The target is a type II toxin-antitoxin system RelE/ParE family toxin from Enterobacteriaceae.

Target sequence: MTTNVEYLEFIKTAAFTRTRKNLMAEDEFREFQAWLLENHELGDTVAGTGGCKKVRWNRPGSGKSGGLRIIYYVRAASGRIYLIVMYPKNTQENLTDQQKAQIKSALQQMN

Starting minibinder sequence: MRLTDEEFDAAVRDEAALDRLFAEIAEAAGGRMTPEEQLEYFASHTHLSALAPKPELSPDQREERRELTRVARDLYRKFLAQ

In silico complex, binder last:
Amino acid sequence: MTTNVEYLEFIKTAAFTRTRKNLMAEDEFREFQAWLLENHELGDTVAGTGGCKKVRWNRPGSGKSGGLRIIYYVRAASGRIYLIVMYPKNTQENLTDQQKAQIKSALQQMN
Amino acid sequence: MRLTDEEFDAAVRDEAALDRLFAEIAEAAGGRMTPEEQLEYFASHTHLSALAPKPELSPDQREERRELTRVARDLYRKFLAQ
């Protein structure tokens, strides 16, 4: 009998880890991860990436962040959530079509 | 060795130079990146691209750029060692 239906492992890029340290305290990150395990289906699909999703994360009382955006990918067959990038709100960063194609290619090779 | 640390540091301040830097990383890899390494390549490029056009960075943003540059450099050096 398989009993671990909703178990997911987090895989983080080094770039995500570097950015997260500057934007989110460790206890907040643990809270975010717990929330994402329950709510990963609620993310908005990022068109052109082959399945990445984006969520907004706001923590009550957090004046610094104002809001964070996290791009992630769920590989349900392996029980993994890939945490790829994290943006503060008001960033001017946009994904180019080339960048989206690059991530799409990577995600397709994972399958 | 094709790129020096000074060349990396200079490239991350200019968007066109940054694109050329990541092209050099892809060339060094020769198609040998795993999917996880391709995600790292994408994430590093994306975050550095957000910082490169800014005329001034906050202390947190300067630290972020420094750390992201190291991530990109480690990726490049991995494939040069092969």

All structures and outcomes here are computed, not measured, with a model scoring each interface to predict binding.

## Design 1: Glu64Leu

Glu64, on the binder's fourth helix, rests against target Thr19 and hydrogen-bonds to it. Can leucine take its place?

The calculation strongly disfavors it and cannot place the binder reliably. Losing the hydrogen bond may matter in this setting. The starting sequence remains the working design.

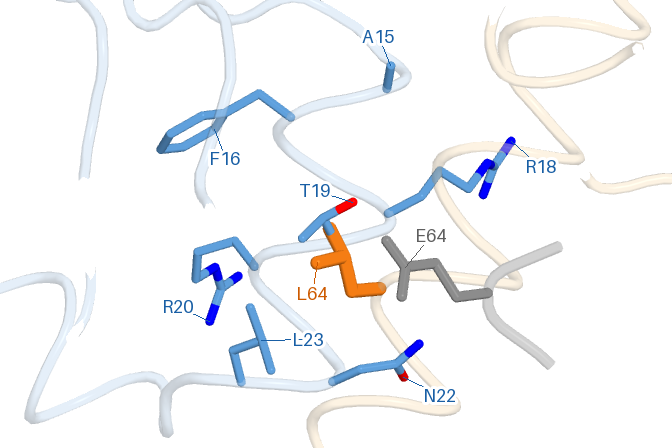
Glu64Leu overlaid on the earlier pose, with the old side chain gray, the new one orange, and target residues including Thr19 and Asn22 blue. These views use one predicted model apiece and draw its polar contacts as dashes; the text counts only contacts that most of the models share.

## Design 2: Glu40Gln

On the binder's third helix, Glu40 touches target Thr13 and Ala14 and hydrogen-bonds to the backbone of Ala14 and Ala15. What happens with neutral glutamine?

The result is inferior by the score. Gln40 keeps the backbone bonds but leaves target Thr13, while binder Ala43 loses target Thr13 and Ile84. Looser packing may explain the cost.

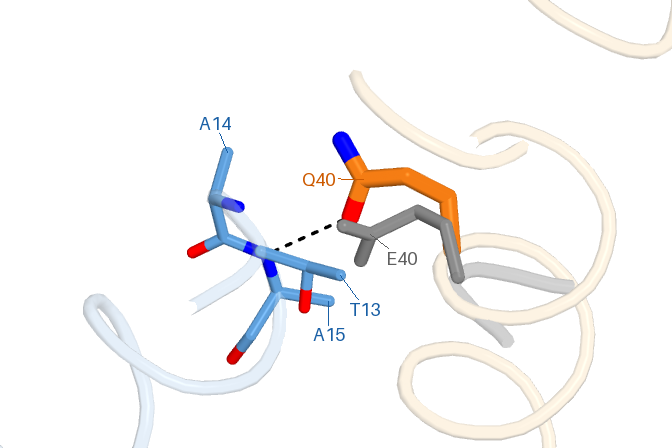
Glu40Gln beside target Thr13, Ala14 and Ala15.

## Design 3: Glu40Arg + Leu68Met

Binder Glu40 bonds to the backbone at the start of a target helix, where binder Leu68 meets target Ala15. How do arginine and methionine fare there?

They are heavily disfavored by the calculation, and no dependable pose emerges. Arginine cannot accept hydrogen bonds from backbone amides as glutamate does, a plausible cause, though the two substitutions are not separated.

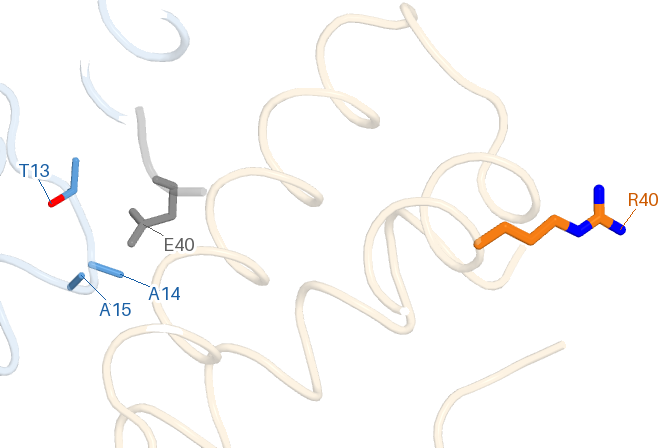
Glu40Arg overlaid on the earlier pose, near target Thr13, Ala14 and Ala15.

## Design 4: Pro53Arg

Pro53 ends the binder's third helix and has no lasting contact with the target. Does arginine make a difference here?

It does: this design is superior by the score and becomes the working design. Arg53 only grazes target Thr91 and Gln92. Elsewhere, binder Leu39 loses target Ile103, and binder Arg70 no longer sits near the like charge of target Arg18. Reduced repulsion or a more regular helix may help, but the direct contacts explain little.

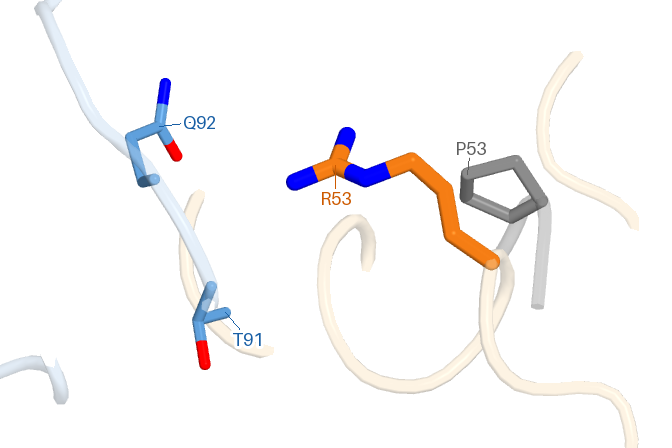
Pro53Arg with target Thr91 and Gln92.

## Design 5: Phe42Asn + Lys54His

Binder Phe42 lies among target Ile84, Val85, Leu95, Gln99 and Ile103, while Lys54, in a binder loop, brushes target Thr91. What follows from asparagine and histidine?

By the score, the pair is far inferior. Asn42 retains only target Ile103, and His54 has no steady partner. A small polar side chain probably covers this largely hydrophobic patch poorly, although His54 may share the blame.

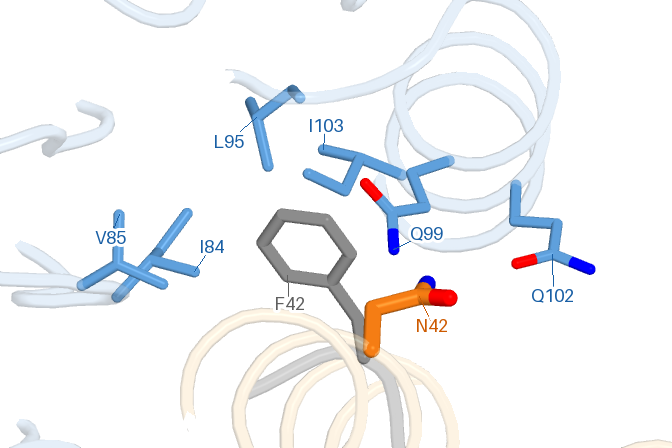
Phe42Asn among target Ile84, Val85, Leu95 and Ile103.

## Design 6: Val71Glu

Val71, on the binder's fourth helix, makes only faint contact with target Ala14. Would glutamate serve better?

The calculation disfavors it by a wide margin, even though Glu71 forms a salt bridge with target Arg18. Binder Glu64 loses a hydrogen bond to target Asn22, and binder Leu39 trades target Ala106 for Tyr82 and Ile103. These rearrangements may outweigh the new charge pair.

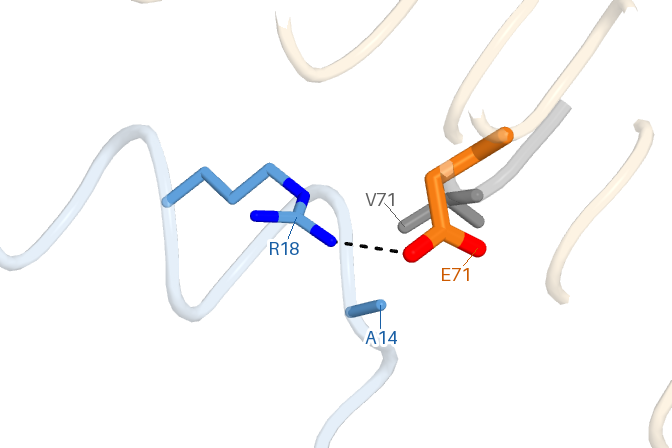
Val71Glu with target Ala14 and Arg18.

## Design 7: Thr46His + Glu64Leu

Binder Thr46 sits against target Val85, and binder Glu64 now hydrogen-bonds to target Thr19 and Asn22. What do histidine and leucine do together?

The combination is favored by the calculation and joins Arg53 in the working design. Leu64 lies along target Arg18, Thr19 and Asn22, while His46 lightly touches target Val85, Tyr87, Gln92, Leu95 and Gln99. Binder Leu39 also gains target Leu107.

Leucine can cover the carbon-rich parts of polar side chains, which may compensate for the lost hydrogen bonds. Since Glu64Leu alone is strongly disfavored in the starting sequence, its value seems to depend on His46, Arg53 or both.

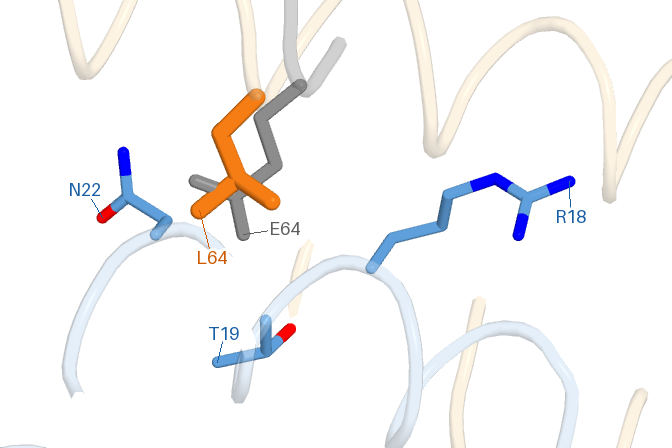
Glu64Leu beside target Arg18, Thr19 and Asn22.

## Design 8: His47Trp + Glu67Tyr

Binder His47 contacts target Thr19 and Val85, and binder Glu67 forms a salt bridge with target Arg18. How does the interface respond to tryptophan and tyrosine?

This design is far inferior by the score, and its placement is uncertain. Tryptophan may crowd the site, and tyrosine lacks the charge for the salt bridge. Either could be responsible.

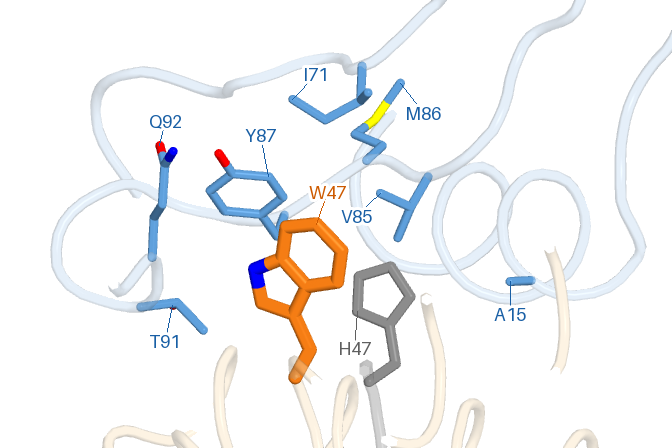
His47Trp near target Val85, Met86 and Tyr87.

## Design 9: Leu64Thr

Binder Leu64 covers Arg18, Thr19 and Asn22 on a target helix. Does smaller, polar threonine suit these polar neighbors?

Threonine is strongly disfavored by the calculation. It keeps target Arg18 and hydrogen-bonds to Asn22, but loses Thr19, and the backbone of binder Asp60 gives up its own bond to Asn22. In this background, coverage appears to be worth more than the new hydrogen bond.

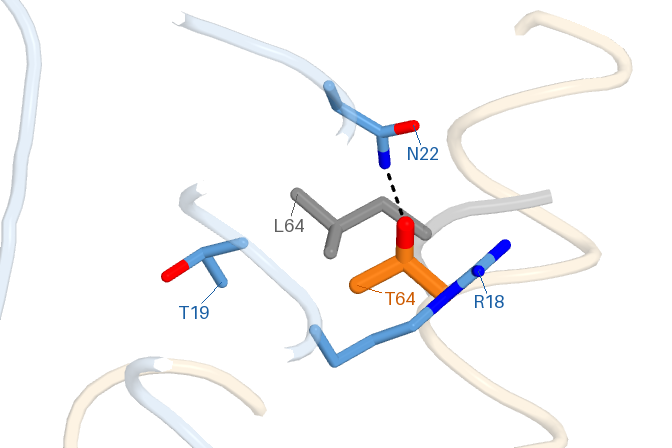
Leu64Thr with target Arg18, Thr19 and Asn22.

## Design 10: Leu39His + Leu64Pro

Binder Leu39 meets target Ala106 and Leu107, while binder Leu64 meets target Arg18, Thr19 and Asn22. What if they become histidine and proline?

The score rates the result far inferior, with no trustworthy pose. Histidine brings polarity to a hydrophobic contact, and proline tends to disrupt a helix, so both are reasonable suspects.

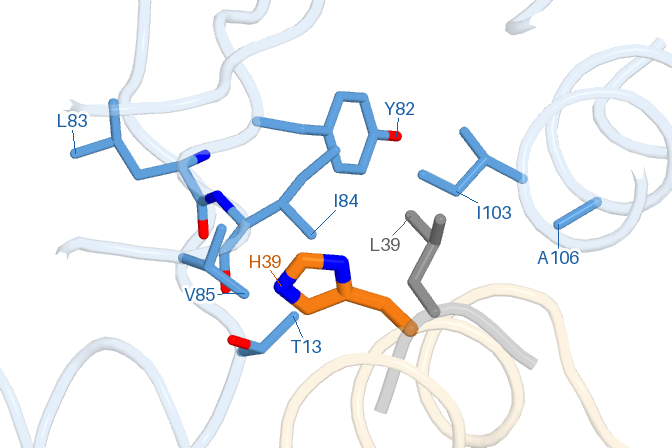
Leu39His overlaid on the earlier pose, near target Ile84, Ile103 and Ala106.

## Design 11: Leu64Arg

Can arginine, long and positively charged, stand in for binder Leu64 against target Arg18, Thr19 and Asn22?

The calculation sharply disfavors the exchange. Arg64 holds only target Thr19, and the backbone bond from binder Asp60 to target Asn22 disappears. Repulsion from target Arg18 may keep the new side chain from lying along the helix.

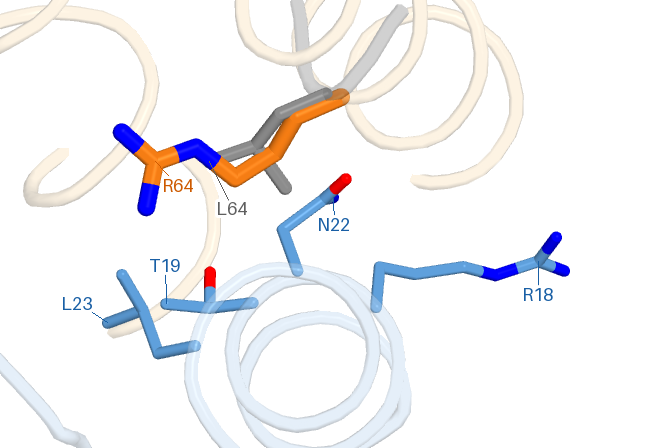
Leu64Arg with target Arg18, Thr19, Asn22 and Leu23.

## Design 12: Phe42Thr + Leu64Phe

Binder Phe42 occupies the patch around target Ile84, Val85 and Leu95, and binder Leu64 lies by target Arg18, Thr19 and Asn22. What comes of removing a ring at 42 and adding one at 64?

The design is inferior by the score. Thr42 keeps target Gln99 and Ile103 and hydrogen-bonds to Gln102, but loses Ile84, Val85 and Leu95. Phe64 spans target Thr19, Val85, Tyr87, Pro88 and Thr91, leaving Arg18 and Asn22. Its new reach may not repay the lost packing.

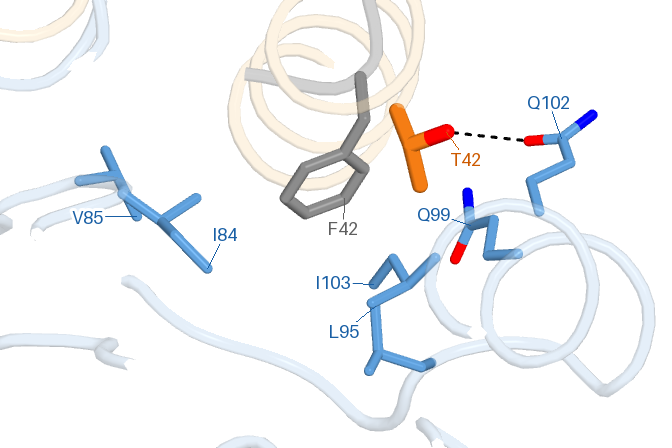
Phe42Thr among target Ile84, Leu95, Gln102 and Ile103.

## Design 13: Gln38Val + Val71Met

Binder Gln38 touches target Ala106 and hydrogen-bonds to Gln109, while binder Val71 rests on target Ala14. How do valine and methionine compare?

They are greatly disfavored by the calculation. Val38 contacts target Gln102 and Ala106, and Met71 contacts target Ala14 and Ala15. However, the Gln109 bond is gone and binder Leu39 loses target Ala106, which may cost more than the added packing returns.

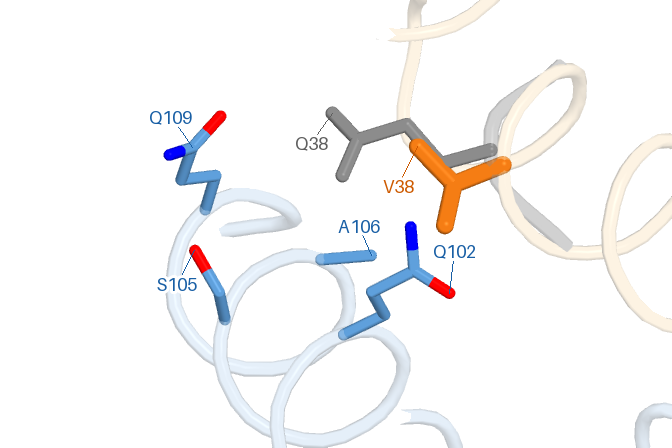
Gln38Val beside target Gln102, Ala106 and Gln109.

## Design 14: Ala43Leu + Leu68Met

Binder Ala43 sits against target Thr13 and Ile84, and binder Leu68 against target Ala15. What is the effect of leucine at 43 and methionine at 68?

The pair proves far inferior by the score, and the model finds no convincing arrangement. Leucine may be too large for alanine's space. Still, Leu68Met appears in this design and in design 3, both without a reliable pose, so it cannot be excused.

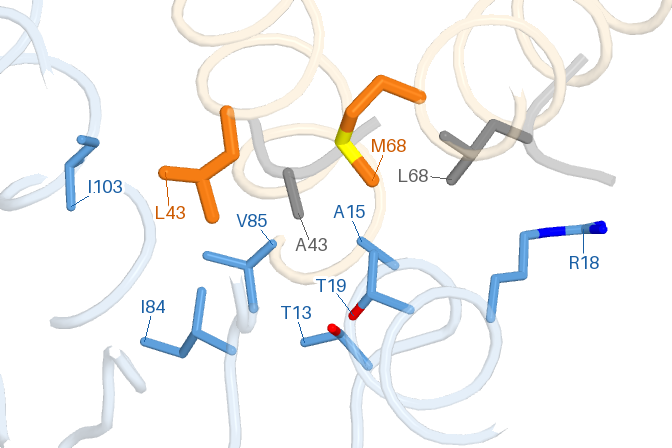
Ala43Leu + Leu68Met with target Thr13, Ala15, Thr19 and Ile84.

## Design 15: Phe42Trp + His46Leu

Binder Phe42 nestles among target residues including Ile84, Leu95 and Ile103, and binder His46 skims the surface around target Tyr87 and Gln92. Do tryptophan and leucine fit these surfaces?

The calculation strongly disfavors them. Trp42 exchanges target Ile84 for Gln102, and Leu46 settles on target Tyr87, Thr91 and Gln92. Binder Gln38 loses target Ala106 and Gln109, and binder Pro35 loses target Met110, suggesting that the substitutions disturb the seating of the third helix.

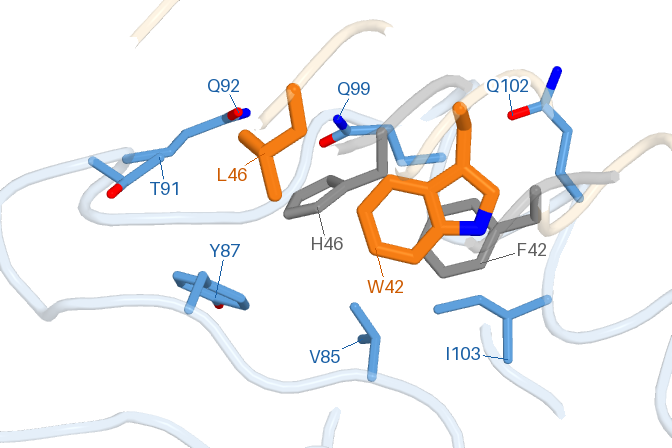
Phe42Trp + His46Leu with target Val85, Tyr87, Gln92 and Ile103.

## Design 16: Gln38Met + Leu39Met

Binder Gln38 bonds to target Gln109, binder Leu39 touches target Leu107, and both meet target Ala106. Can flexible methionines do the same work?

By the score they are much inferior. Met38 keeps target Ala106 without the hydrogen bond, and Met39 moves to target Tyr82 and Met110. Binder Ala43 and Val71 lose target Thr13 and Ala14, respectively. Hydrophobicity alone seems not to replace the original shape and bonding.

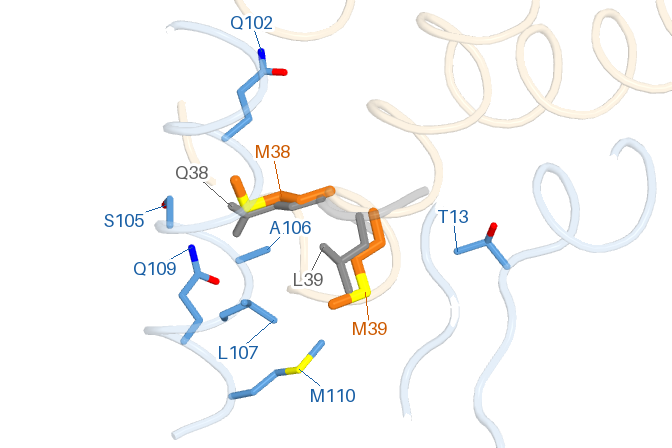
Gln38Met + Leu39Met beside target Ala106, Leu107, Gln109 and Met110.

## Design 17: Glu40Val + His47Tyr

Binder Glu40 bonds to the backbone of target Ala14 and Ala15, and binder His47 touches target Thr19 and Val85. Where do valine and tyrosine leave the design?

It is about level by the score, so the working design stays. In a shifted pose, Val40 touches target Thr13 and Ala15 without the backbone bonds, and Tyr47 meets target Val85, Tyr87 and Gln92. New packing may offset the lost contacts.

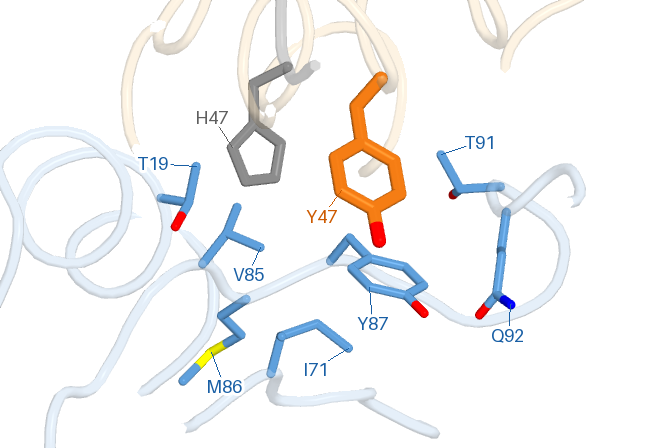
His47Tyr with target Thr19, Val85, Tyr87 and Gln92.

## Design 18: His47Phe + Leu64Phe

Binder His47 and Leu64 share target Thr19, the former also touching Val85 and the latter Arg18 and Asn22. What if both become phenylalanine?

The calculation has no clear preference, and neither substitution is kept. The binder shifts, with both rings reaching target Val85, Tyr87 and Thr91. Binder Gln38 and Glu40 lose their bonds to target Gln109 and Ala15, respectively, so gains and losses appear to cancel.

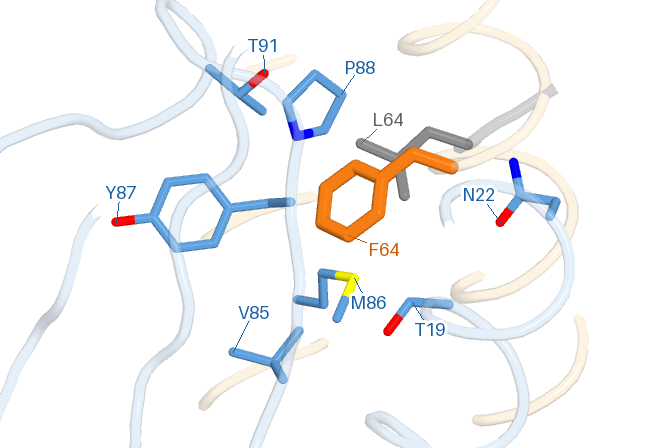
Leu64Phe near target Thr19, Val85, Tyr87 and Pro88, with the old binder overlaid on the new pose.

## Design 19: Glu40Asn + Glu63Val

Binder Glu40 touches target Thr13 and bonds to the backbone of Ala14 and Ala15, whereas Glu63, on the binder's fourth helix, has no regular target partner. What do asparagine and valine bring?

This pair is favored by the calculation and enters the working design. Asn40 preserves the backbone bonds, and Val63 lies against target Asn22 and Leu23. The pose shifts: binder Glu36 and Leu39 gain target Thr13, while binder Phe42 gains target Gln102 and leaves Ile84, Leu95 and Gln99. A shorter hydrogen-bonding side chain and a new nonpolar contact may seat the helices better, though neither substitution is tested alone.

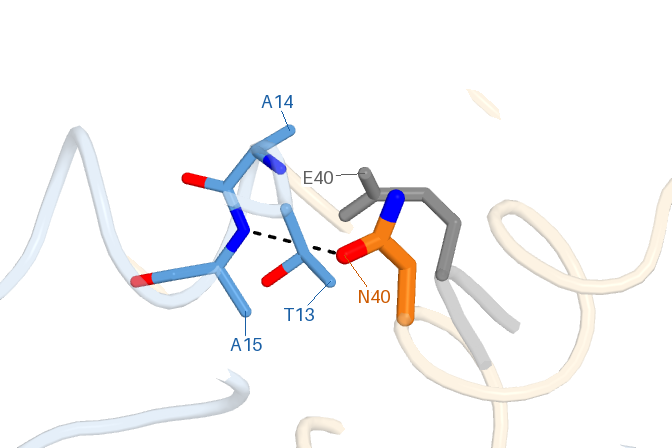
Glu40Asn beside target Thr13, Ala14 and Ala15.

## What the predictions favor

Design 19 is the best overall and far superior to the start by the score. It carries Glu40Asn + Thr46His + Pro53Arg + Glu63Val + Glu64Leu, and its interface is predicted with confidence.

Final sequence: MRLTDEEFDAAVRDEAALDRLFAEIAEAAGGRMTPEEQLNYFASHHHLSALARKPELSPDQRVLRRELTRVARDLYRKFLAQ

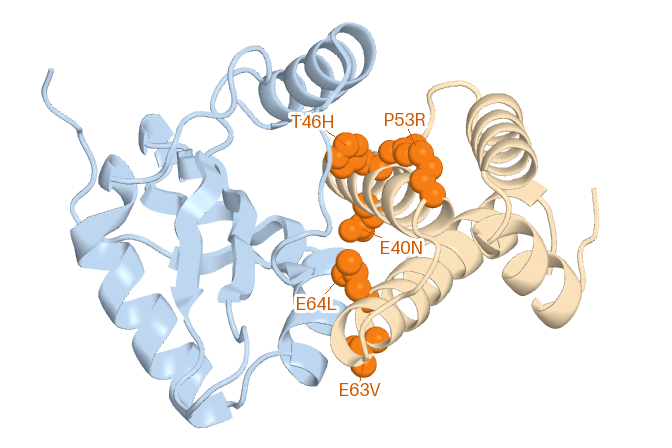
The whole final complex, with the target pale blue, the binder pale orange and side chains that differ from the start as orange spheres.

On the binder's third helix, the predictions favor hydrophobic packing flanked by hydrogen bonds. Leu39 and Phe42 cover the target helix from Gln102 to Met110, and small Ala43 fits against target Val85. Binder Gln38 bonds to target Gln109, and a hydrogen-bond acceptor at 40, asparagine in the best design, meets the backbone of target Ala14 and Ala15. In the final pose, binder His46 bonds to the backbone of target Glu93, and binder Arg53 pairs with its charge.

On the fourth helix, they favor nonpolar side chains at 63 and 64, given the accompanying substitutions: valine against target Asn22 and Leu23, and leucine against target Thr19, Tyr87, Pro88 and Thr91. Binder Glu67 supplies a negative charge for target Arg18, while binder Leu68 and Val71 cover target Ala15.

The predictions disfavor Gln40, Glu71, Thr64 and Arg64 as single binder substitutions. With less certainty, because the changes come in pairs, they also argue against small polar residues or tryptophan at 42, arginine at 40, bulk at 43, proline at 64, and replacing Gln38, Leu39 or Leu68. A new salt bridge or hydrogen bond is not enough to improve predicted binding when neighboring contacts are lost along the way.